Target, an Rrf2 family transcriptional regulator from Christensenella: MKKFQTTLGYALRILYYLGKNGERLATGTEISLALGISYEYLSKVLAKLRENSMIQSEQGRDGGYRIVKGIEQISVYEVIKAIEGTLELYESPKSACKYDGEDEIVRYFNDVKKQMEVYLKEMSVKDLFSQKTYLQERADAAKSC

Starting minibinder: EVSLSAESIAEIIEIIEDARGIEDDPLVDRLIELIDEYEETGDEETLIQILDAIIEILEELRQ

Computed backbone of the complex, before any changes:
């Protein structure tokens, strides 16, 4: 089993959490407790989100973090780009193609990749989490009690 | 522009399914198994099976 991508997964969860808070700022401690993520790791993810202008920080006694725009306006693709940057791939390397049949496989791969990219561009952070299962909604409700 | 590999696509699918509370999706398990096989063999047929599996998962996710 491959270890899961904690940075991207947490970035998406942080954005969703902040988006639910409306105008209210959330401290790093609040976010850490709400998501069950160590403060040390959280700080790294918040820095990446801030560097990519997806969140803002405000300083001072009542400071904290807020989302820059609504979660219905942020696509999952945008978050991937912000967190992963330019991701290298085994791709469509021109060096691998020597036969006509390989051109068709490369075309199929690029078509599938494009379909995935379109899917991710059309899915907002809000859309991603709005289709929670029954168990996820129960967990969120229990936290409120 | 993000370049996506089959491994990156599988990891993104796992994140999506986790957010939706989907556990132990056999389509994803199969996809991961095919990716591991392709890394060992480089077999074109395995790559086609990976691509087919990704399409099947996308159809599932659009529901």
């Amino acid at each position: 089993m491959k270890k899961f991508q904690t940075t991207l997964g947490y970035a998406l969860r942080i954005l969703y959490y902040l988006g639910k808070n409306g105008e209210r700022l959330a401290t790093g401690t609040e976010i850490s407790l709400a998501l069950g993520i160590s403060y040390e790791y959280l700080s790294k993810v918040l820095a990446k989100l801030r560097e990519n202008s997806m969140i803002q920080s405000e300083q001072g006694r009542d400071g904290g973090y807020r989302i820059v725009k609504g979660i219905e306006q942020i696509s999952v693709y945008e978050v991937i780009k912000a967190i992963e940057g330019t991701l290298e791939l085994y791709e469509s390397p021109k060096s691998a193609c020597k036969y006509d049949g390989e051109d068709e496989i490369v075309r199929y791969f690029n078509d599938v990749k494009k379909q995935m990219e379109v899917y991710l561009k059309e899915m907002s952070v809000k859309d991603l989490f709005s289709q929670k299962t029954y168990l996820q909604e129960r967990a969120d409700a229990a936290k409120s009690c | 522009e993000v370049s996506l590999s089959a491994e990156s696509i599988a990891e993104i699918i796992e994140i999506i399914e986790d957010a939706r509370g989907i556990e132990d999706d056999p389509l994803v398990d199969r996809l991961i198994e095919l990716i591991d096989e392709y890394e060992e063999t480089g077999d074109e047929e395995t790559l086609i099976q990976i691509l087919d599996a990704i399409i099947e998962i996308l159809e599932e996710l659009r529901q």

The site is largely helical, with hydrophobic target residues such as I80, F109, V112, M116 and L128 and polar ones such as Q5 and Q131. The binder meets it with helix 1, helix 3 and its N-terminal loop. All structures and binding outcomes here are computed predictions, not measurements.

Each mutant is built on the best design so far, the incumbent, and compared with it. Swaps name binder positions, and the residues they contact belong to the target.

What does E1Q + E11I + Y38E do?

Prediction: The modelled interface deteriorates. Position 11 leaves target Q5 for L8, I80, E84 and L87, while the other swaps make little or no contact. The binder shifts, and its I12, I15 and I16 each lose a partner, which may outweigh the new packing.

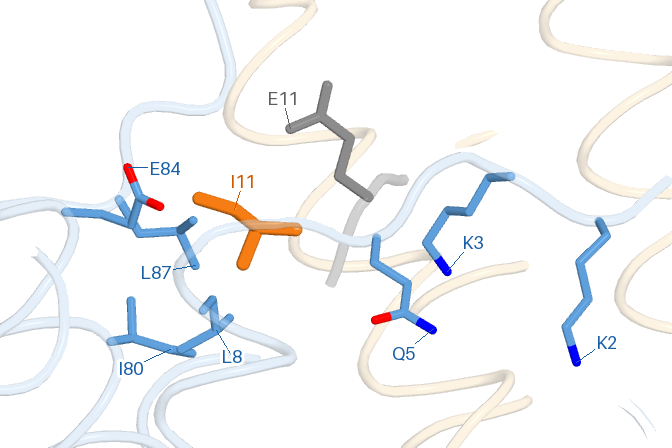
E11I near target Q5, L8, I80 and L87, with the old side chain gray, the new one orange and target residues blue. In every panel, a dashed line is a polar contact in that particular model; some don't hold up in repeat predictions, and the text doesn't count them.

How does R20Q + L58A fare?

Prediction: It is strongly disfavored by the calculation. Position 20 loses its hydrogen bond to target Q131. Leucine 58 lies against Q115, M116 and Y119, whereas alanine only grazes Y119. Either shortening could be costly.

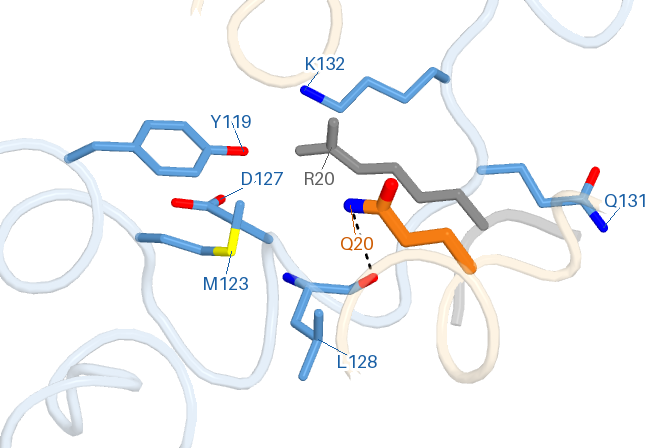
R20Q beside target M123, L128, Q131 and K132.

What about E44L + L58E?

Prediction: This mutant is predicted to bind far worse. The binder docks differently, with L44 leaving target I105 for G9, R13, L128 and F129, and E58 forming a salt bridge to K113. A charge may be unwelcome in leucine 58's original, partly hydrophobic niche.

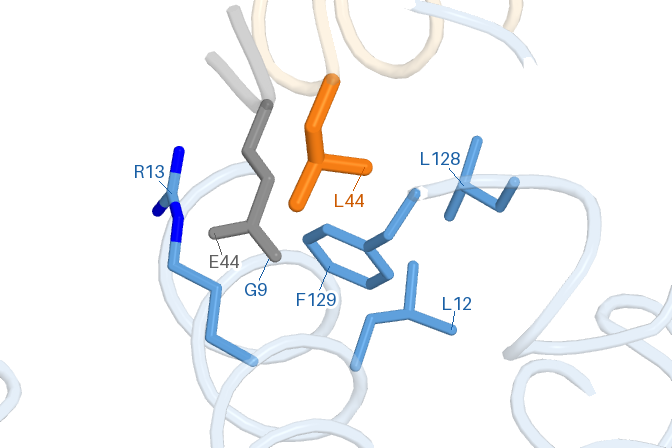
E44L near target G9, R13, L128 and F129, with the old binder overlaid on the new pose.

How does L4E + I9V + E14L compare?

Prediction: It is inferior by the score. Glutamate 4 gives up leucine's contact with target M116, plausibly because a charge suits methionine poorly. In the shifted pose V9 adds F109 and L14 brushes F4, but binder L58 loses Y119.

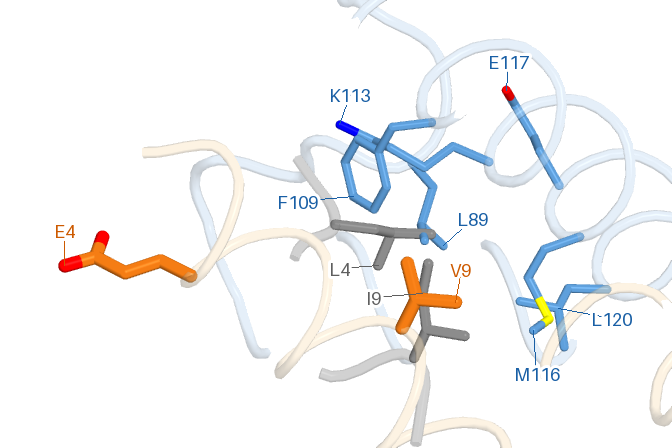
I9V and L4E near target F109, K113 and M116.

What follows from L4Y + E44A?

Prediction: The modelled interface deteriorates sharply. Tyrosine 4 finds no stable partner in place of target M116, so a larger side chain does not guarantee packing. Alanine 44 removes a charge near the like-charged E102 but hardly reaches I105.

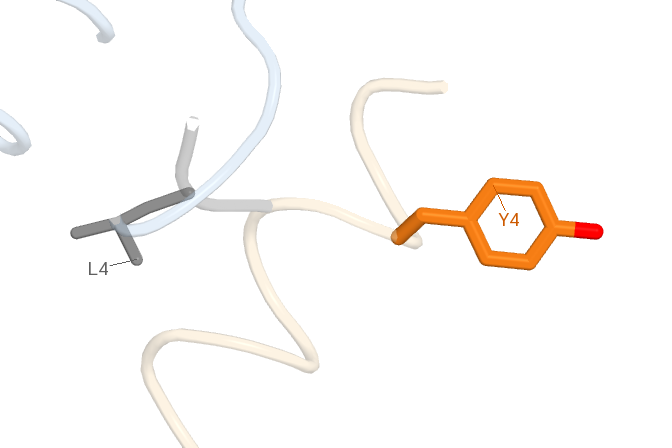
L4Y, with the old binder overlaid on the new pose and no target residue near enough to draw.

And I12N + G21E + D52T?

Prediction: Weaker binding is predicted. Isoleucine 12 nestles among target I80, M116 and L120, probably a poor setting for an amide. In a different pose, asparagine 12 hydrogen-bonds to Y108, formerly the partner of binder D52. Neither T52 nor E21 holds a contact.

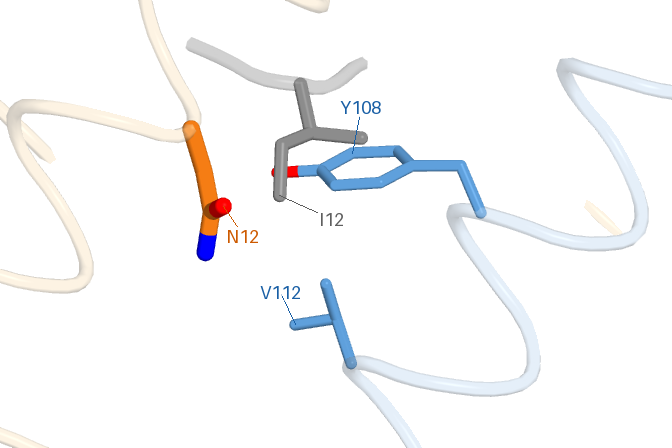
I12N near target Y108 and V112, with the old binder overlaid on the new pose.

What does I9M + I55V do?

Prediction: The modelled interface improves, and both swaps enter the incumbent. Methionine 9 keeps target M116 and adds F109 and V112, while valine 55 still meets V112. The longer, flexible methionine is the likelier cause, though neither swap is tested alone.

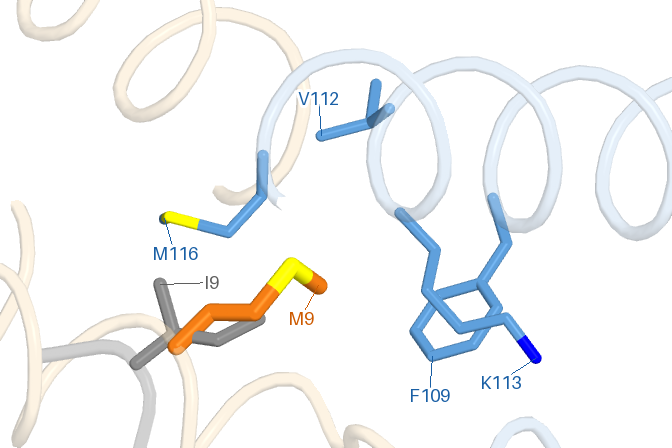
I9M among target F109, V112, K113 and M116.

How does L4M + E44P fare?

Prediction: It is far inferior by the score. The binder adopts another pose: position 4 leaves target K113, M116 and E117, and position 44 trades Y99 and I105 for L128 and F129. Proline may disturb helix 3, but methionine's share is unknown.

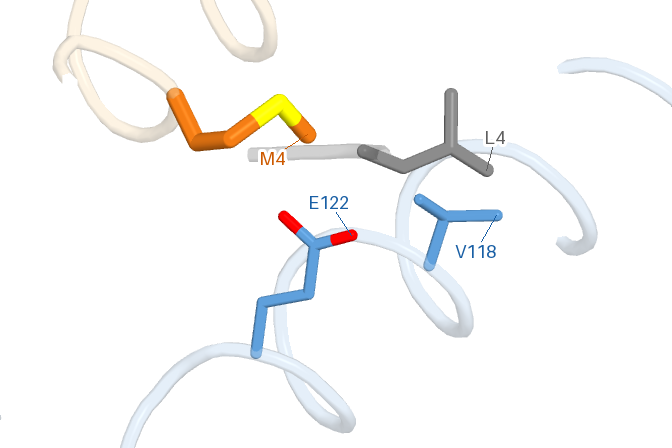
L4M near target V118 and E122, with the old binder overlaid on the new pose.

What about E14N + E44Y + L51F?

Prediction: The mutant is predicted to bind worse. Tyrosine 44 adds target P93, phenylalanine 51 adds Y90, and N14 has no steady partner. The rings may crowd the interface, since the binder shifts and its L4, M9 and L47 lose K113, F109 and I105, respectively.

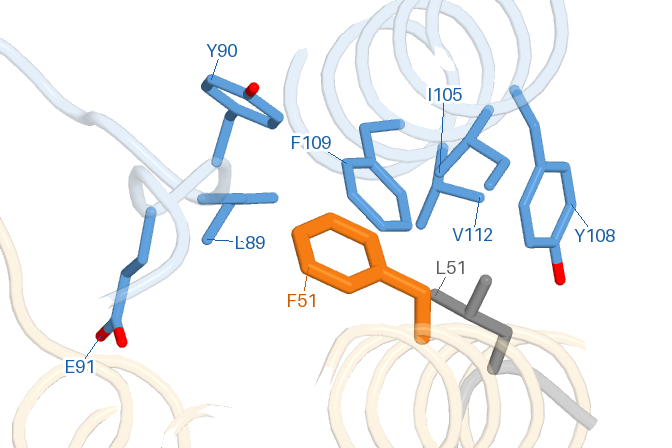
L51F among target Y90, Y108, F109 and V112.

How does R20F + I22L + E39Q compare?

Prediction: The calculation disfavors it. Phenylalanine 20 rests on target M123, L128 and Q131 but cannot make arginine's hydrogen bonds to Y119 and Q131, a plausible cost. Position 22 also loses L135, binder A19 loses F129, and Q39 stays clear of the target.

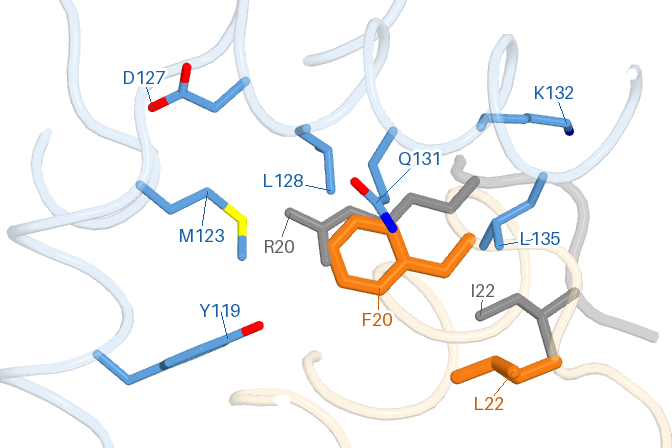
R20F and I22L near target Y119, L128, Q131 and L135.

What follows from V2I + S8A + E11Q?

Prediction: Tighter binding is predicted, so this mutant becomes the incumbent. Isoleucine 2 keeps target Y77, I80 and K81, adding E84 and a backbone hydrogen bond to Y77. Glutamine 11 lies against F4 and Q5 and hydrogen-bonds to M1's backbone. Binder A8 grazes F4, and E14 gains a hydrogen bond to Q5. Several small gains may add up.

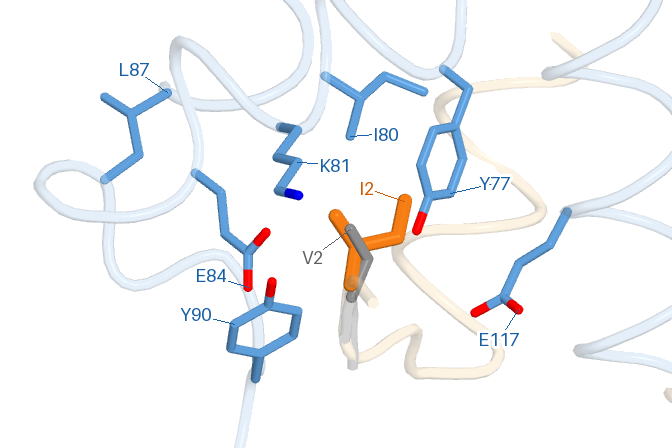
V2I beside target Y77, I80, K81 and E84.

And I12V + E44S + L51G?

Prediction: The score is essentially unchanged, and the incumbent stays. Valine 12 retains target F4, I80 and L120 and adds M116, while serine 44 keeps only I105. Glycine 51 surrenders most of leucine's contact with Y108, F109 and V112. Binder I50 picks up F109, but the contacts do not fully explain this tolerance.

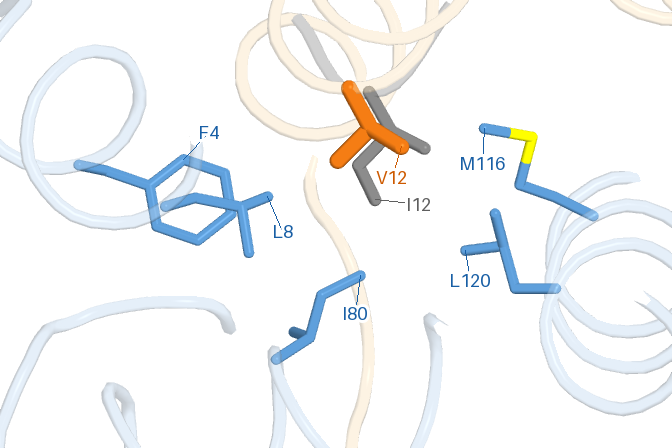
I12V among target F4, I80, M116 and L120.

What does I2R + S5R + V55N do?

Prediction: The modelled interface deteriorates. Arginine 2 abandons the patch around target Y77 and I80, perhaps repelled by K81, and polar asparagine 55 loosens the contact with V112. Arginine 5's new packing against E88, L89 and Y90 apparently cannot compensate.

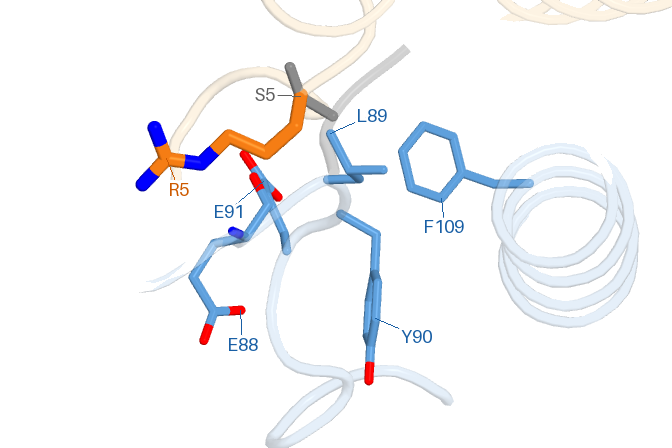
S5R beside target E88, L89 and Y90.

How does E7K + M9I + A19D fare?

Prediction: It is predicted to bind much more weakly. Aspartate 19 leaves target L128 and F129 for K132, suggesting that this hydrophobic pair rejects a charge. Position 9 also trades F109 for L120, position 7 trades M1 for F4, and the binder shifts.

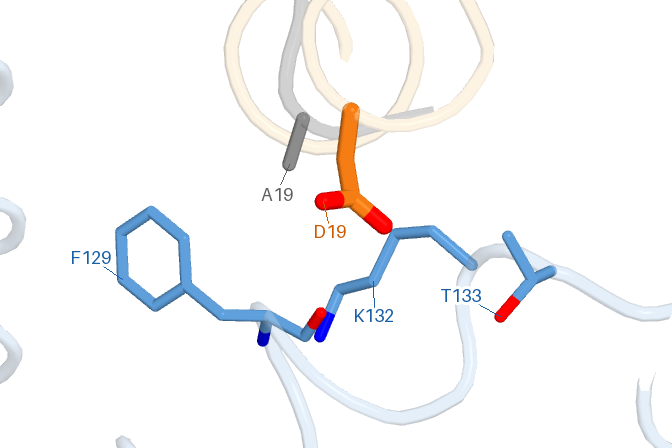
A19D near target F129, K132 and T133, with the old binder overlaid on the new pose.

What about A8M + A19I + L58I?

Prediction: This mutant is superior by the score, and the incumbent takes all three swaps. Methionine 8 settles against target F4, isoleucine 19 adds L12 to L128 and F129, and isoleucine 58 keeps leucine's partners. Fuller hydrophobic packing probably outweighs the lost contacts with M1 and L8.

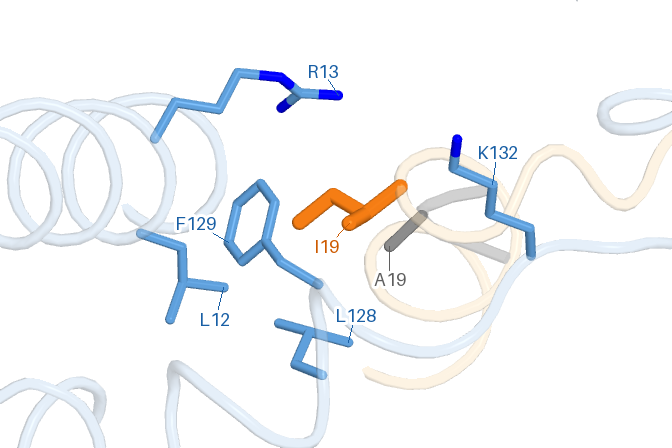
A19I among target L12, L128 and F129.

How does I2M + I15Y + T41H compare?

Prediction: It is heavily disfavored by the calculation. Methionine 2 loses target Y77, I80 and K81, and position 41 remains out of contact. Tyrosine 15 gains L12 and a hydrogen bond to G9's backbone, but may displace its neighbors: binder E14, D18 and I19 lose Q5, R13 and L12, respectively.

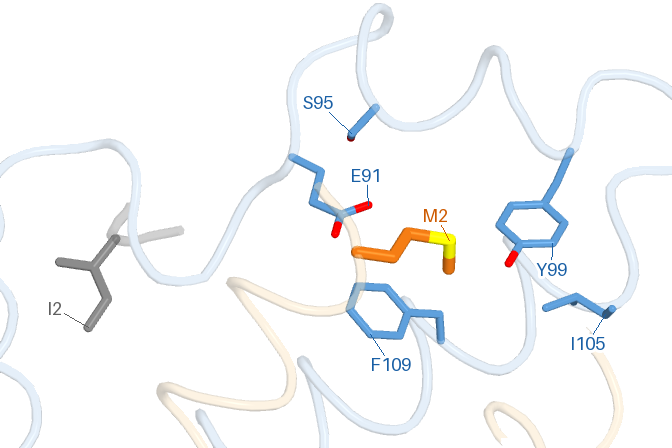
I2M near target Y99, I105 and F109, with the old binder overlaid on the new pose.

What follows from E1G + L4I + I48V?

Prediction: Modelled binding is about the same, leaving the incumbent in place. Glycine 1 forfeits only glancing contacts. Position 4 loses its firm packing on target K113 and M116 while valine 48 gains I105, so the changes may cancel.

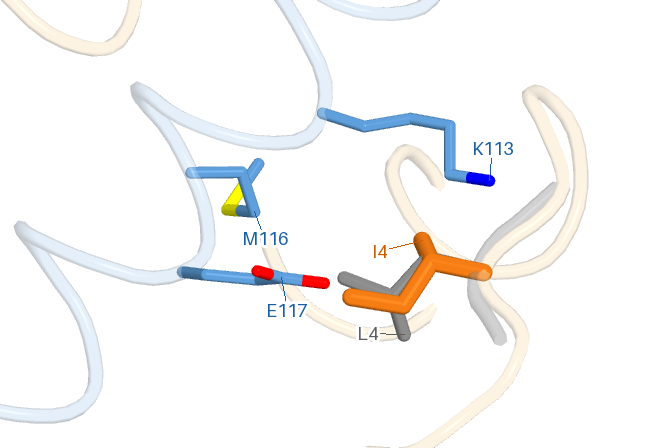
L4I near target K113, M116 and E117.

The best design overall carries V2I + S8M + I9M + E11Q + A19I + I55V + L58I. It is predicted to bind far better than the start, with a confidently modelled interface.

Final sequence: EISLSAEMMAQIIEIIEDIRGIEDDPLVDRLIELIDEYEETGDEETLIQILDAIVEIIEELRQ

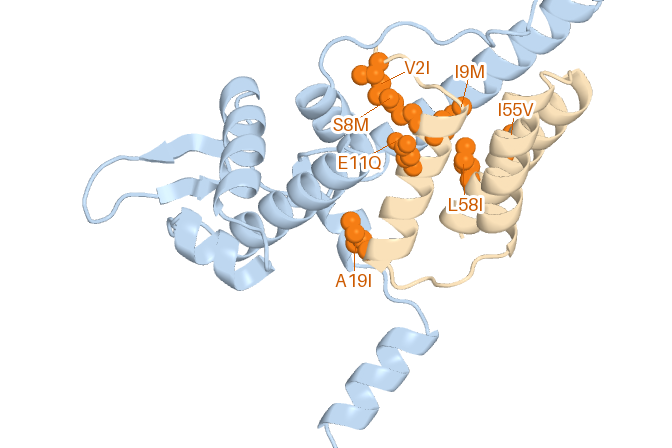
The final complex, with the target pale blue, the binder pale orange and side chains that differ from the start as orange spheres.

The predictions favor a hydrophobic face of mostly aliphatic side chains, though grouped swaps leave individual preferences uncertain. Binder position 2 suits a branched residue against target Y77, I80 and K81, and position 4 suits leucine or isoleucine near K113. On helix 1, methionines at 8 and 9 reach F4 and the F109/M116 patch, isoleucine or valine at 12 meets I80 and L120, and isoleucine at 19 fits against L12, L128 and F129. On helix 3, valine at 55 covers V112, and leucine or isoleucine at 58 spans Q115, M116 and Y119.

Around this face, the favored model uses polar partners: binder Q11 and E14 with target K2 and Q5, D18 with R13, R20 with Y119 and Q131, D52 with Y108, and R62 with E122. The calculation disfavors mutants with charges at binder 2, 4, 19 or 58, asparagine at 12 or 55, proline at 44, or aromatic rings at 4, 15, 20, 44 or 51. New contacts appear most useful when the existing pose is preserved.